Researcher: The target is elongation factor Tu from Pelagibius, possibly just one domain of it: MPQPTPDIEAEIRFLPTEEGGKNIPCRSGYFPNHDFGLPGSLNDARHSFPDVEEVRPGDTVRSEMTFLAPELQRGRLYEGFDFTVQEGNWIVGYGRVTKVLNPDLLQPVG

The starting design is a 64-residue minibinder: MEFKPRFVLLINKKTGEVLGSLSFKENLTPEEIKEAKKIYRKWVEEALEFFDLSPEEIEIVYEN

A model of the two together, with the target as the first chain:
Amino acid sequence: MPQPTPDIEAEIRFLPTEEGGKNIPCRSGYFPNHDFGLPGSLNDARHSFPDVEEVRPGDTVRSEMTFLAPELQRGRLYEGFDFTVQEGNWIVGYGRVTKVLNPDLLQPVG
Amino acid sequence: MEFKPRFVLLINKKTGEVLGSLSFKENLTPEEIKEAKKIYRKWVEEALEFFDLSPEEIEIVYEN
């Protein structure tokens, strides 16, 4: 089933299990919460991992992300923006925005 | 004083795979709660469809 048009592309480094990361792999459709530095707001997003069938703890992968509430990131994002990938309060990975595909989210140049 | 979760985790019962998590801001108004419940229901329905799961195959976990 095709994904909606994504809001951003990111590179995600999932922590190895021995460093406190996930014990169980994930795959496209994975919909965790994230900390983009905007306290008390919803930062949930669905991931698509177009290059792999499965993401294992310790992997670094390309992700296409679609936000649940993209308006919360309006005008805030840029290439190189760092964020966490979380399951509740548990940090399972670290992401860095590589492309802002939804122009509404792009920080103005100027 | 009513308790409201900060997160809702959706888990495949058989595998333990965390399929996703929703986060909630603190101090939602009644209108925001109504909207959040609508989003939550849609999110669960989409996950079941995406992963080809039935409602009895998932577990919902609430976290503070």
């Amino acid at each position: 089933m095709p994904q909606p048009t994504p809001d951003i592309e990111a590179e995600i480094r999932f922590l190895p299990t021995e460093e406190g990361g996930k014990n169980i792999p994930c795959r496209s459709g994975y919909f965790p919460n994230h900390d983009f530095g905007l306290p008390g707001s919803l930062n949930d997003a669905r991931h698509s991992f177009p290059d792999v069938e499965e993401v294992r703890p310790g992997d670094t992968v390309r992700s296409e992300m679609t936000f649940l509430a993209p308006e919360l990131q309006r005008g805030r994002l840029y290439e190189g923006f760092d964020f966490t990938v979380q399951e509740g309060n548990w940090i399972v990975g670290y992401g860095r925005v590589t492309k802002v595909l939804n122009p509404d989210l792009l920080q103005p140049v100027g | 004083m009513e308790f409201k979760p900060r997160f809702v985790l959706l888990i495949n019962k058989k595998t333990g795979e965390v399929l996703g998590s929703l986060s909630f801001k603190e101090n939602l108004t009644p209108e925001e709660i109504k909207e959040a419940k609508k989003i939550y229901r849609k999110w669960v329905e989409e996950a079941l469809e995406f992963f080809d799961l039935s409602p009895e195959e998932i577990e919902i976990v609430y976290e503070n």

Modeller: All the structures and binding outcomes discussed here are computed, and none is a measurement.

Researcher: What does G20Y+S23V+E63K do to the starting binder?

Modeller: Computed binding drops sharply. In the parent sequence, S23 on the second strand hydrogen-bonds to target D44 through both backbone and side chain, while G20 and E63 only graze the target. Valine lacks serine's hydroxyl, and tyrosine needs far more room than glycine. Either could matter, but the mutant has no reliable pose from which to judge.

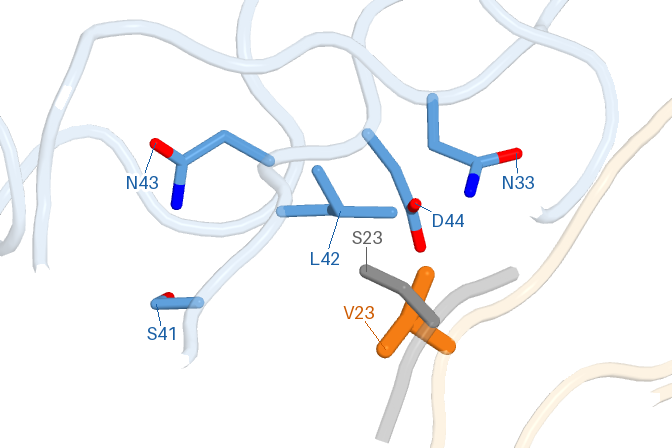
S23V near target N33, L42 and D44, with the old side chain gray, the new one orange and target residues blue. Dashes in these pictures mark polar contacts in a single prediction; a bond that most other predictions lack is treated as absent in the text.

Researcher: And S21F+F51L?

Modeller: The modelled interaction gets much weaker, again without a trustworthy pose. Binder S21 pairs its backbone with target F31 and hydrogen-bonds to target N33, while F51 on the first helix rests against target R27 and G29. A ring at 21 might crowd the strand pairing, and leucine might cover less surface than F51.

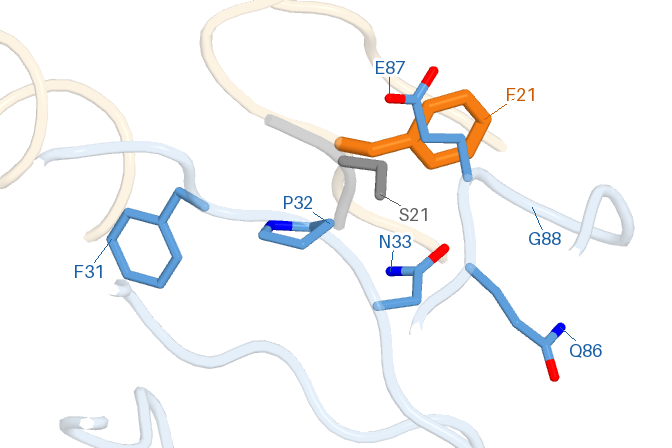
S21F with target F31, P32, N33 and E87.

Researcher: How does S21V+K25P+F50E fare?

Modeller: Computed binding is about level, so the parent sequence stays. V21 keeps the backbone pairing and trades serine's bonds to target N33 for packing against P32, N33 and E87. Helix residue 50 leaves target S28 and G29 for a salt bridge with R46. The new loop proline adds contact with target L42, while binder L22 loses its packing on target D44. Gains and losses may cancel.

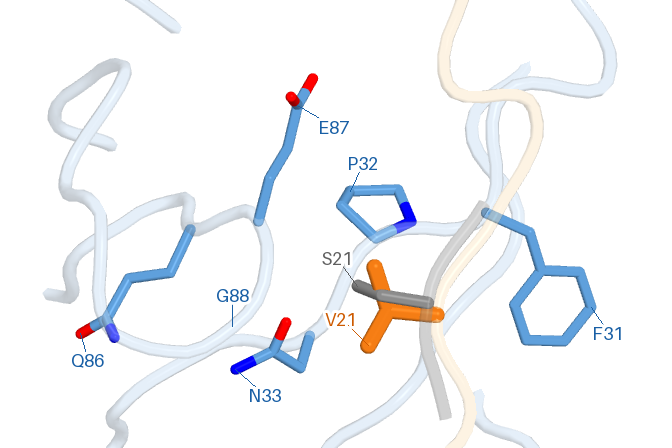
S21V beside target F31, P32, N33 and E87.

Researcher: What about L19Y+S21G+L22I, all on the second strand?

Modeller: That mutant underperforms in silico. Binder positions 19 and 21 still pair with the backbone of target F31, but glycine loses the bonds to target N33, and I22 has little of leucine's contact with target D44. Backbone pairing seems to need support from the side chains.

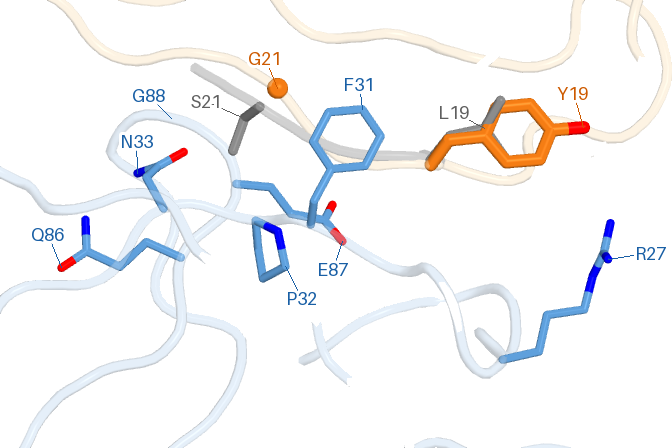
S21G and L19Y with target R27, F31 and N33.

Researcher: What happens with L9F+S21V?

Modeller: The modelled interaction gets stronger, and this becomes the parent sequence. On the first strand, L9 only brushed target G88, whereas the longer F9 packs against target E87. V21, a natural strand former, also lies against E87 while keeping backbone bonds to target F31 and N33. Binder F7 gains target L42, though L22 slips off D44. The two replacements plausibly cooperate in covering the nonpolar stem of E87.

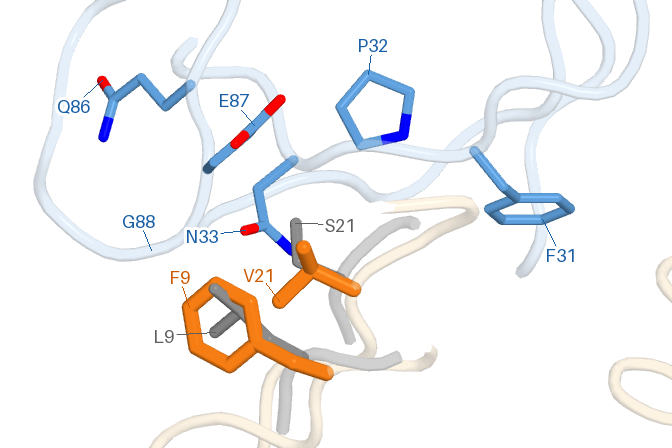
S21V and L9F around target F31, N33, E87 and G88.

Researcher: How does G16L+V18H+E46W compare with that?

Modeller: Computed binding goes down. In the binder's loop, L16 stays as marginal as glycine, and H18 adds a hydrogen bond to target E87. Helix residue E46 now scarcely reaches target R46, whereas tryptophan covers target G29, F31 and R46. However, binder F7 and V21 each lose a contact with target N33, which may outweigh those additions.

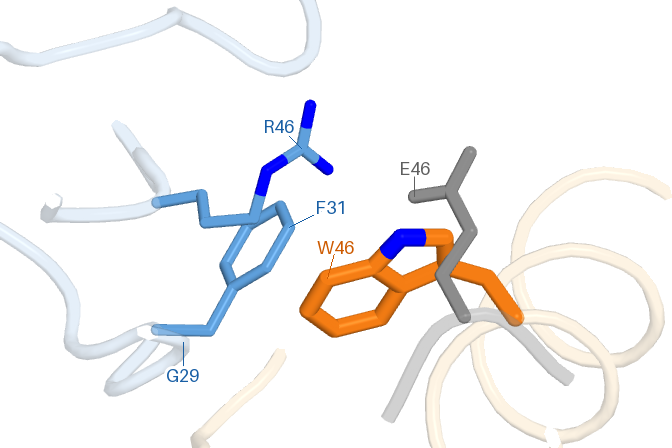
E46W with target G29, F31 and R46.

Researcher: And F9H+E17Y+W43M?

Modeller: It underperforms badly in silico. Binder loop residue 17 gives up its salt bridge with target R27 for packing on P25 and R27 and a hydrogen bond to E54. H9 still meets target E87, and helix residue M43 still meets target F31 and adds L68, but both are smaller than the residues they replace. V21 also loses target N33. The cost could come from the lost charge pair, the reduced aromatic surface or both.

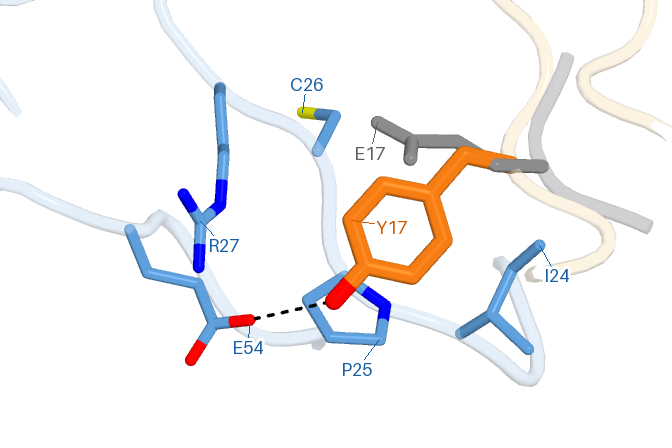
E17Y near target P25, R27 and E54.

Researcher: What comes of V18K+E46A+F50N?

Modeller: Computed binding falls a long way. K18 lies against target E87 as valine did, without forming a salt bridge, and A46 has no lasting contact. N50 exchanges phenylalanine's packing on target S28 and G29 for hydrogen bonds to the S28 backbone and R46, which may be poor compensation on an exposed surface. Binder F7 and V21 again lose contacts with target N33.

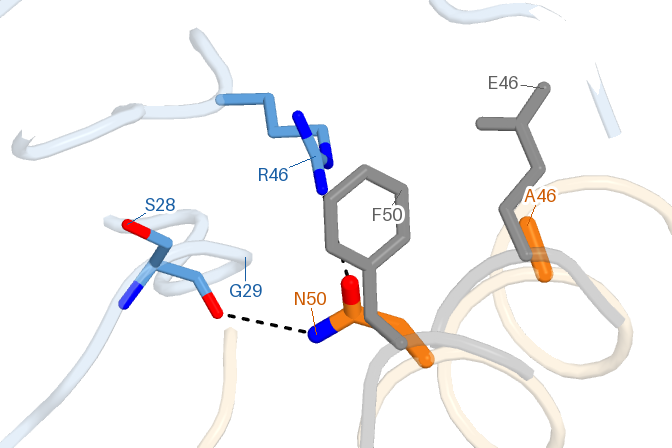
F50N and E46A with target S28, G29 and R46.

Researcher: What about F9Y+E17M+E46W?

Modeller: The modelled interaction gets weaker. Y9 keeps target E87 and adds G88, and W46 packs against target F31 and R46. But uncharged M17 cannot keep the salt bridge to target R27, and V21 loses its backbone bond to target N33. Both losses also accompany E17Y, which suggests the glutamate is useful without isolating its effect.

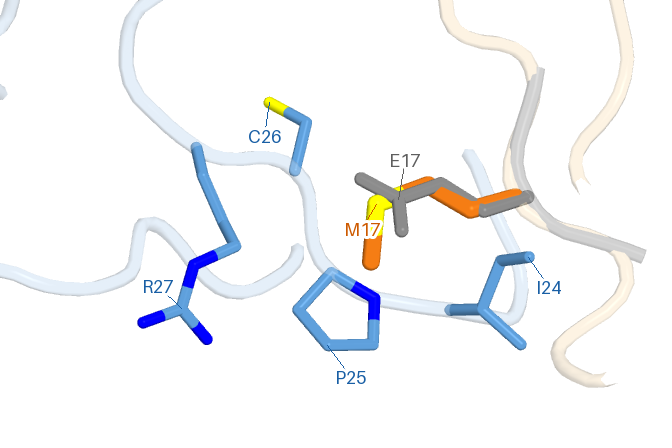
E17M beside target I24, P25 and R27.

Researcher: How does N12E+F50E do?

Modeller: It outperforms the parent sequence in silico and takes its place. N12, on the binder's first strand, had no stable contact, but E12 joins E17 in forming a salt bridge to target R27. E50 trades packing on target S28 and G29 for packing and a salt bridge with R46. Matching acids to both arginines is a plausible explanation, though the two contributions can't be separated.

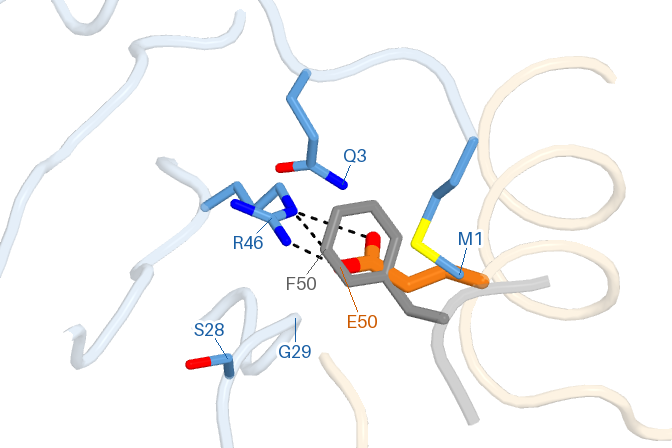
F50E with target S28, G29 and R46.

Researcher: What does V21M+F51S do?

Modeller: Computed binding goes down steeply. M21 keeps the pairing with target F31 but loses the backbone bond to N33 and shifts from E87 toward P32 and G88. Serine is too small to reproduce F51's packing on target R27 and G29. Both binder salt bridges to R27 vanish too, so the ring may help hold that arginine in position.

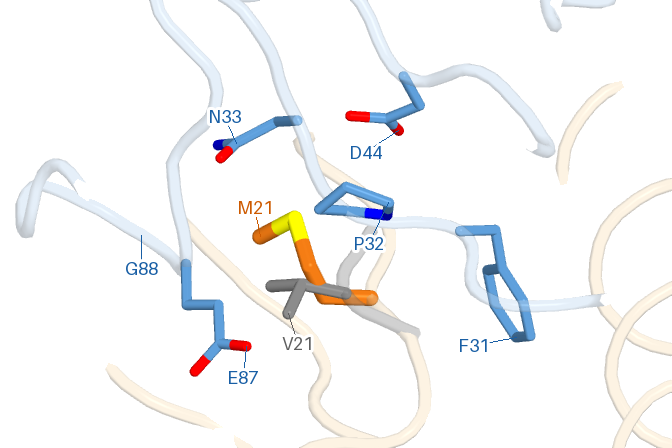
V21M among target F31, P32, N33, E87 and G88.

Researcher: And L19Y+E50M?

Modeller: The modelled interaction is far weaker. Y19 makes the same backbone bond to target F31 as leucine. M50 packs against target G29 and R46 but cannot form the salt bridge. Elsewhere, binder E12 loses target R27, and V21 loses its backbone bond to target N33. Tyrosine may disturb its neighbours, although the blame could lie with either replacement.

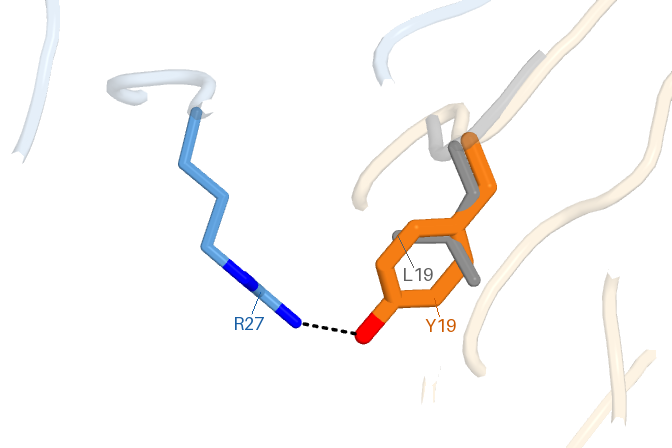
L19Y near target R27.

Researcher: What happens with E49Q+E50R?

Modeller: Computed binding is essentially unchanged, and the parent sequence is kept. Q49 loses only a glancing contact with target M1. R50 puts a positive charge beside target R46 in place of the salt bridge, yet it packs against R46 and G29 and hydrogen-bonds to the G29 backbone. Those contacts may compensate, so an acid at 50 is apparently not essential.

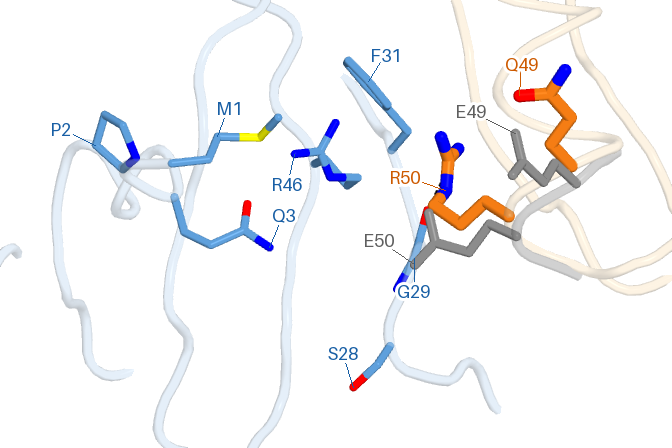
E50R and E49Q with target M1, G29 and R46.

Researcher: How about F7L+L19I?

Modeller: This one underperforms in silico. F7, on the binder's first strand, spans target N33, L42, G88 and N89, whereas leucine reaches only G88. I19 preserves the backbone bond to target F31. The shrunken contact at 7 is the visible loss, though isoleucine may contribute.

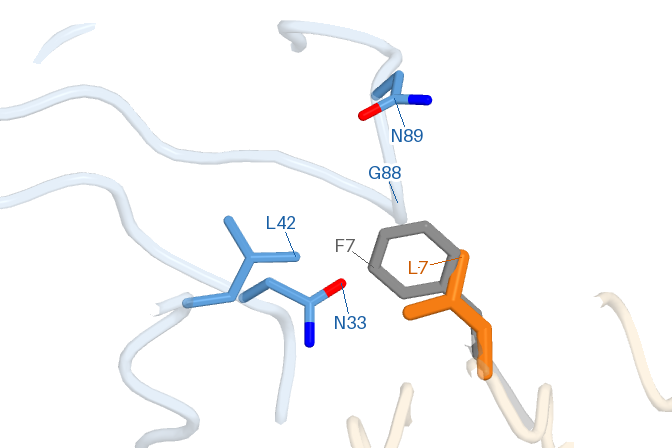
F7L with target N33, L42, G88 and N89.

Researcher: What do you get for S23T+F51Y?

Modeller: Computed binding declines. T23 retains serine's bonds to target D44 and adds one to N33. Y51 retains the packing on target R27 and G29 and adds hydrogen bonds to the backbone of S28, G29 and Y30. The contacts don't explain this result.

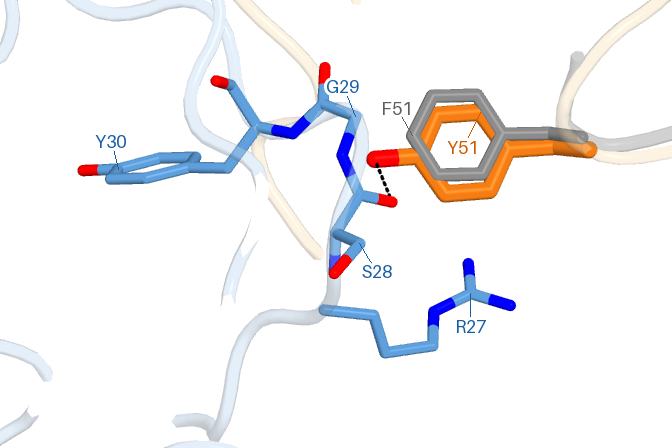
F51Y beside target R27, S28, G29 and Y30.

Researcher: And V18W+L22V?

Modeller: The modelled interaction weakens. Binder V18 packs only against target E87, while tryptophan spreads over Y30, F31 and P32 as well. Position 22 remains marginal. Binder V21 loses its packing on E87 and its backbone bond to N33, and F7 loses N33 too, so the large ring may be displacing the strand.

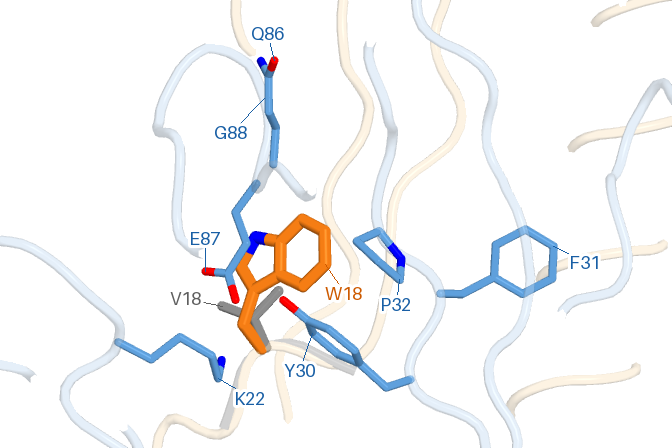
V18W with target Y30, F31, P32 and E87.

Researcher: How does F7Y+E17N+L19I turn out?

Modeller: It underperforms the parent sequence in silico. Y7 gains a hydrogen bond to target N89 but lets go of N33 and L42. N17 bonds to target K22 in place of the R27 salt bridge, and binder E12 loses R27 as well. I19 keeps its backbone pairing, but V21 loses its bond to target N33. The new polar contacts apparently don't repay these losses.

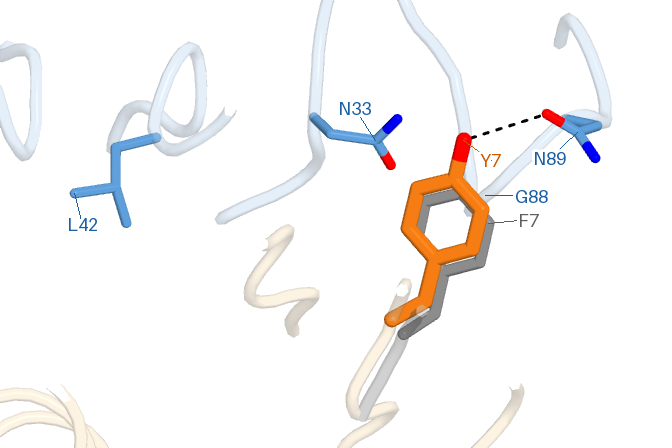
F7Y near target N33, L42, G88 and N89.

Researcher: What about K25P+I33R+A47M?

Modeller: Computed binding goes up, and the mutant becomes the parent sequence. Binder positions 25, in a loop, and 33, in the first helix, have no persistent target contact before or after. A47 had none either, but methionine reaches from the helix onto target F31, and E50 gains packing on target G29. Filling space beside that aromatic ring is the likeliest reason, though the other replacements could act indirectly.

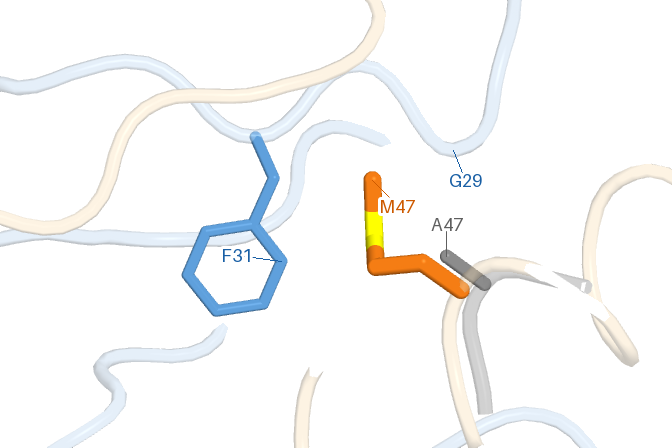
A47M with target G29 and F31.

Researcher: Which design is best overall?

Modeller: That one, which carries L9F+N12E+S21V+K25P+I33R+A47M+F50E. It has a confidently modelled interface and far outperforms the starting design in silico. Its sequence is: MEFKPRFVFLIEKKTGEVLGVLSFPENLTPEERKEAKKIYRKWVEEMLEEFDLSPEEIEIVYEN

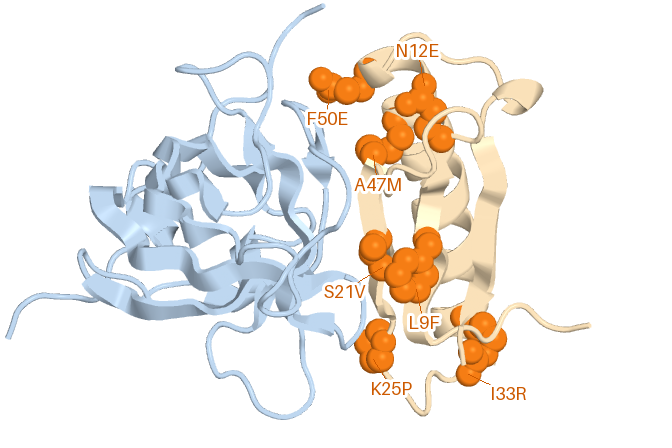
The final complex, with the target pale blue, the binder pale orange and side chains that differ from the start as orange spheres.

Researcher: So what does this target want from a binder?

Modeller: The predictions favor a strand that pairs with the target's backbone, through binder L19 and V21 to F31, V21 to N33, and S23 to D44, where serine's hydroxyl also bonds. Around that strand they favor nonpolar packing: binder F7 against target L42, G88 and N89; F9, V18 and V21 against E87; W43 and M47 against F31; and F51 against R27 and G29. They also favor acids at binder 12 and 17 for target R27. At 50, a long charged side chain suits the surface by target G29 and R46, with glutamate retained and arginine about level in the mutant that carries it.

The predictions disfavor mutants that shrink the aromatics at 7, 43 or 51, remove the acid at 17, replace L19 or S23, or put glycine or a large side chain at 21. Added bulk at 18 or 46 also goes with weaker computed binding. These replacements all come in combinations, so each caution is an inference. Extra contacts alone are a poor guide, especially when they come at the cost of the backbone bond to target N33 or the salt bridges to R27.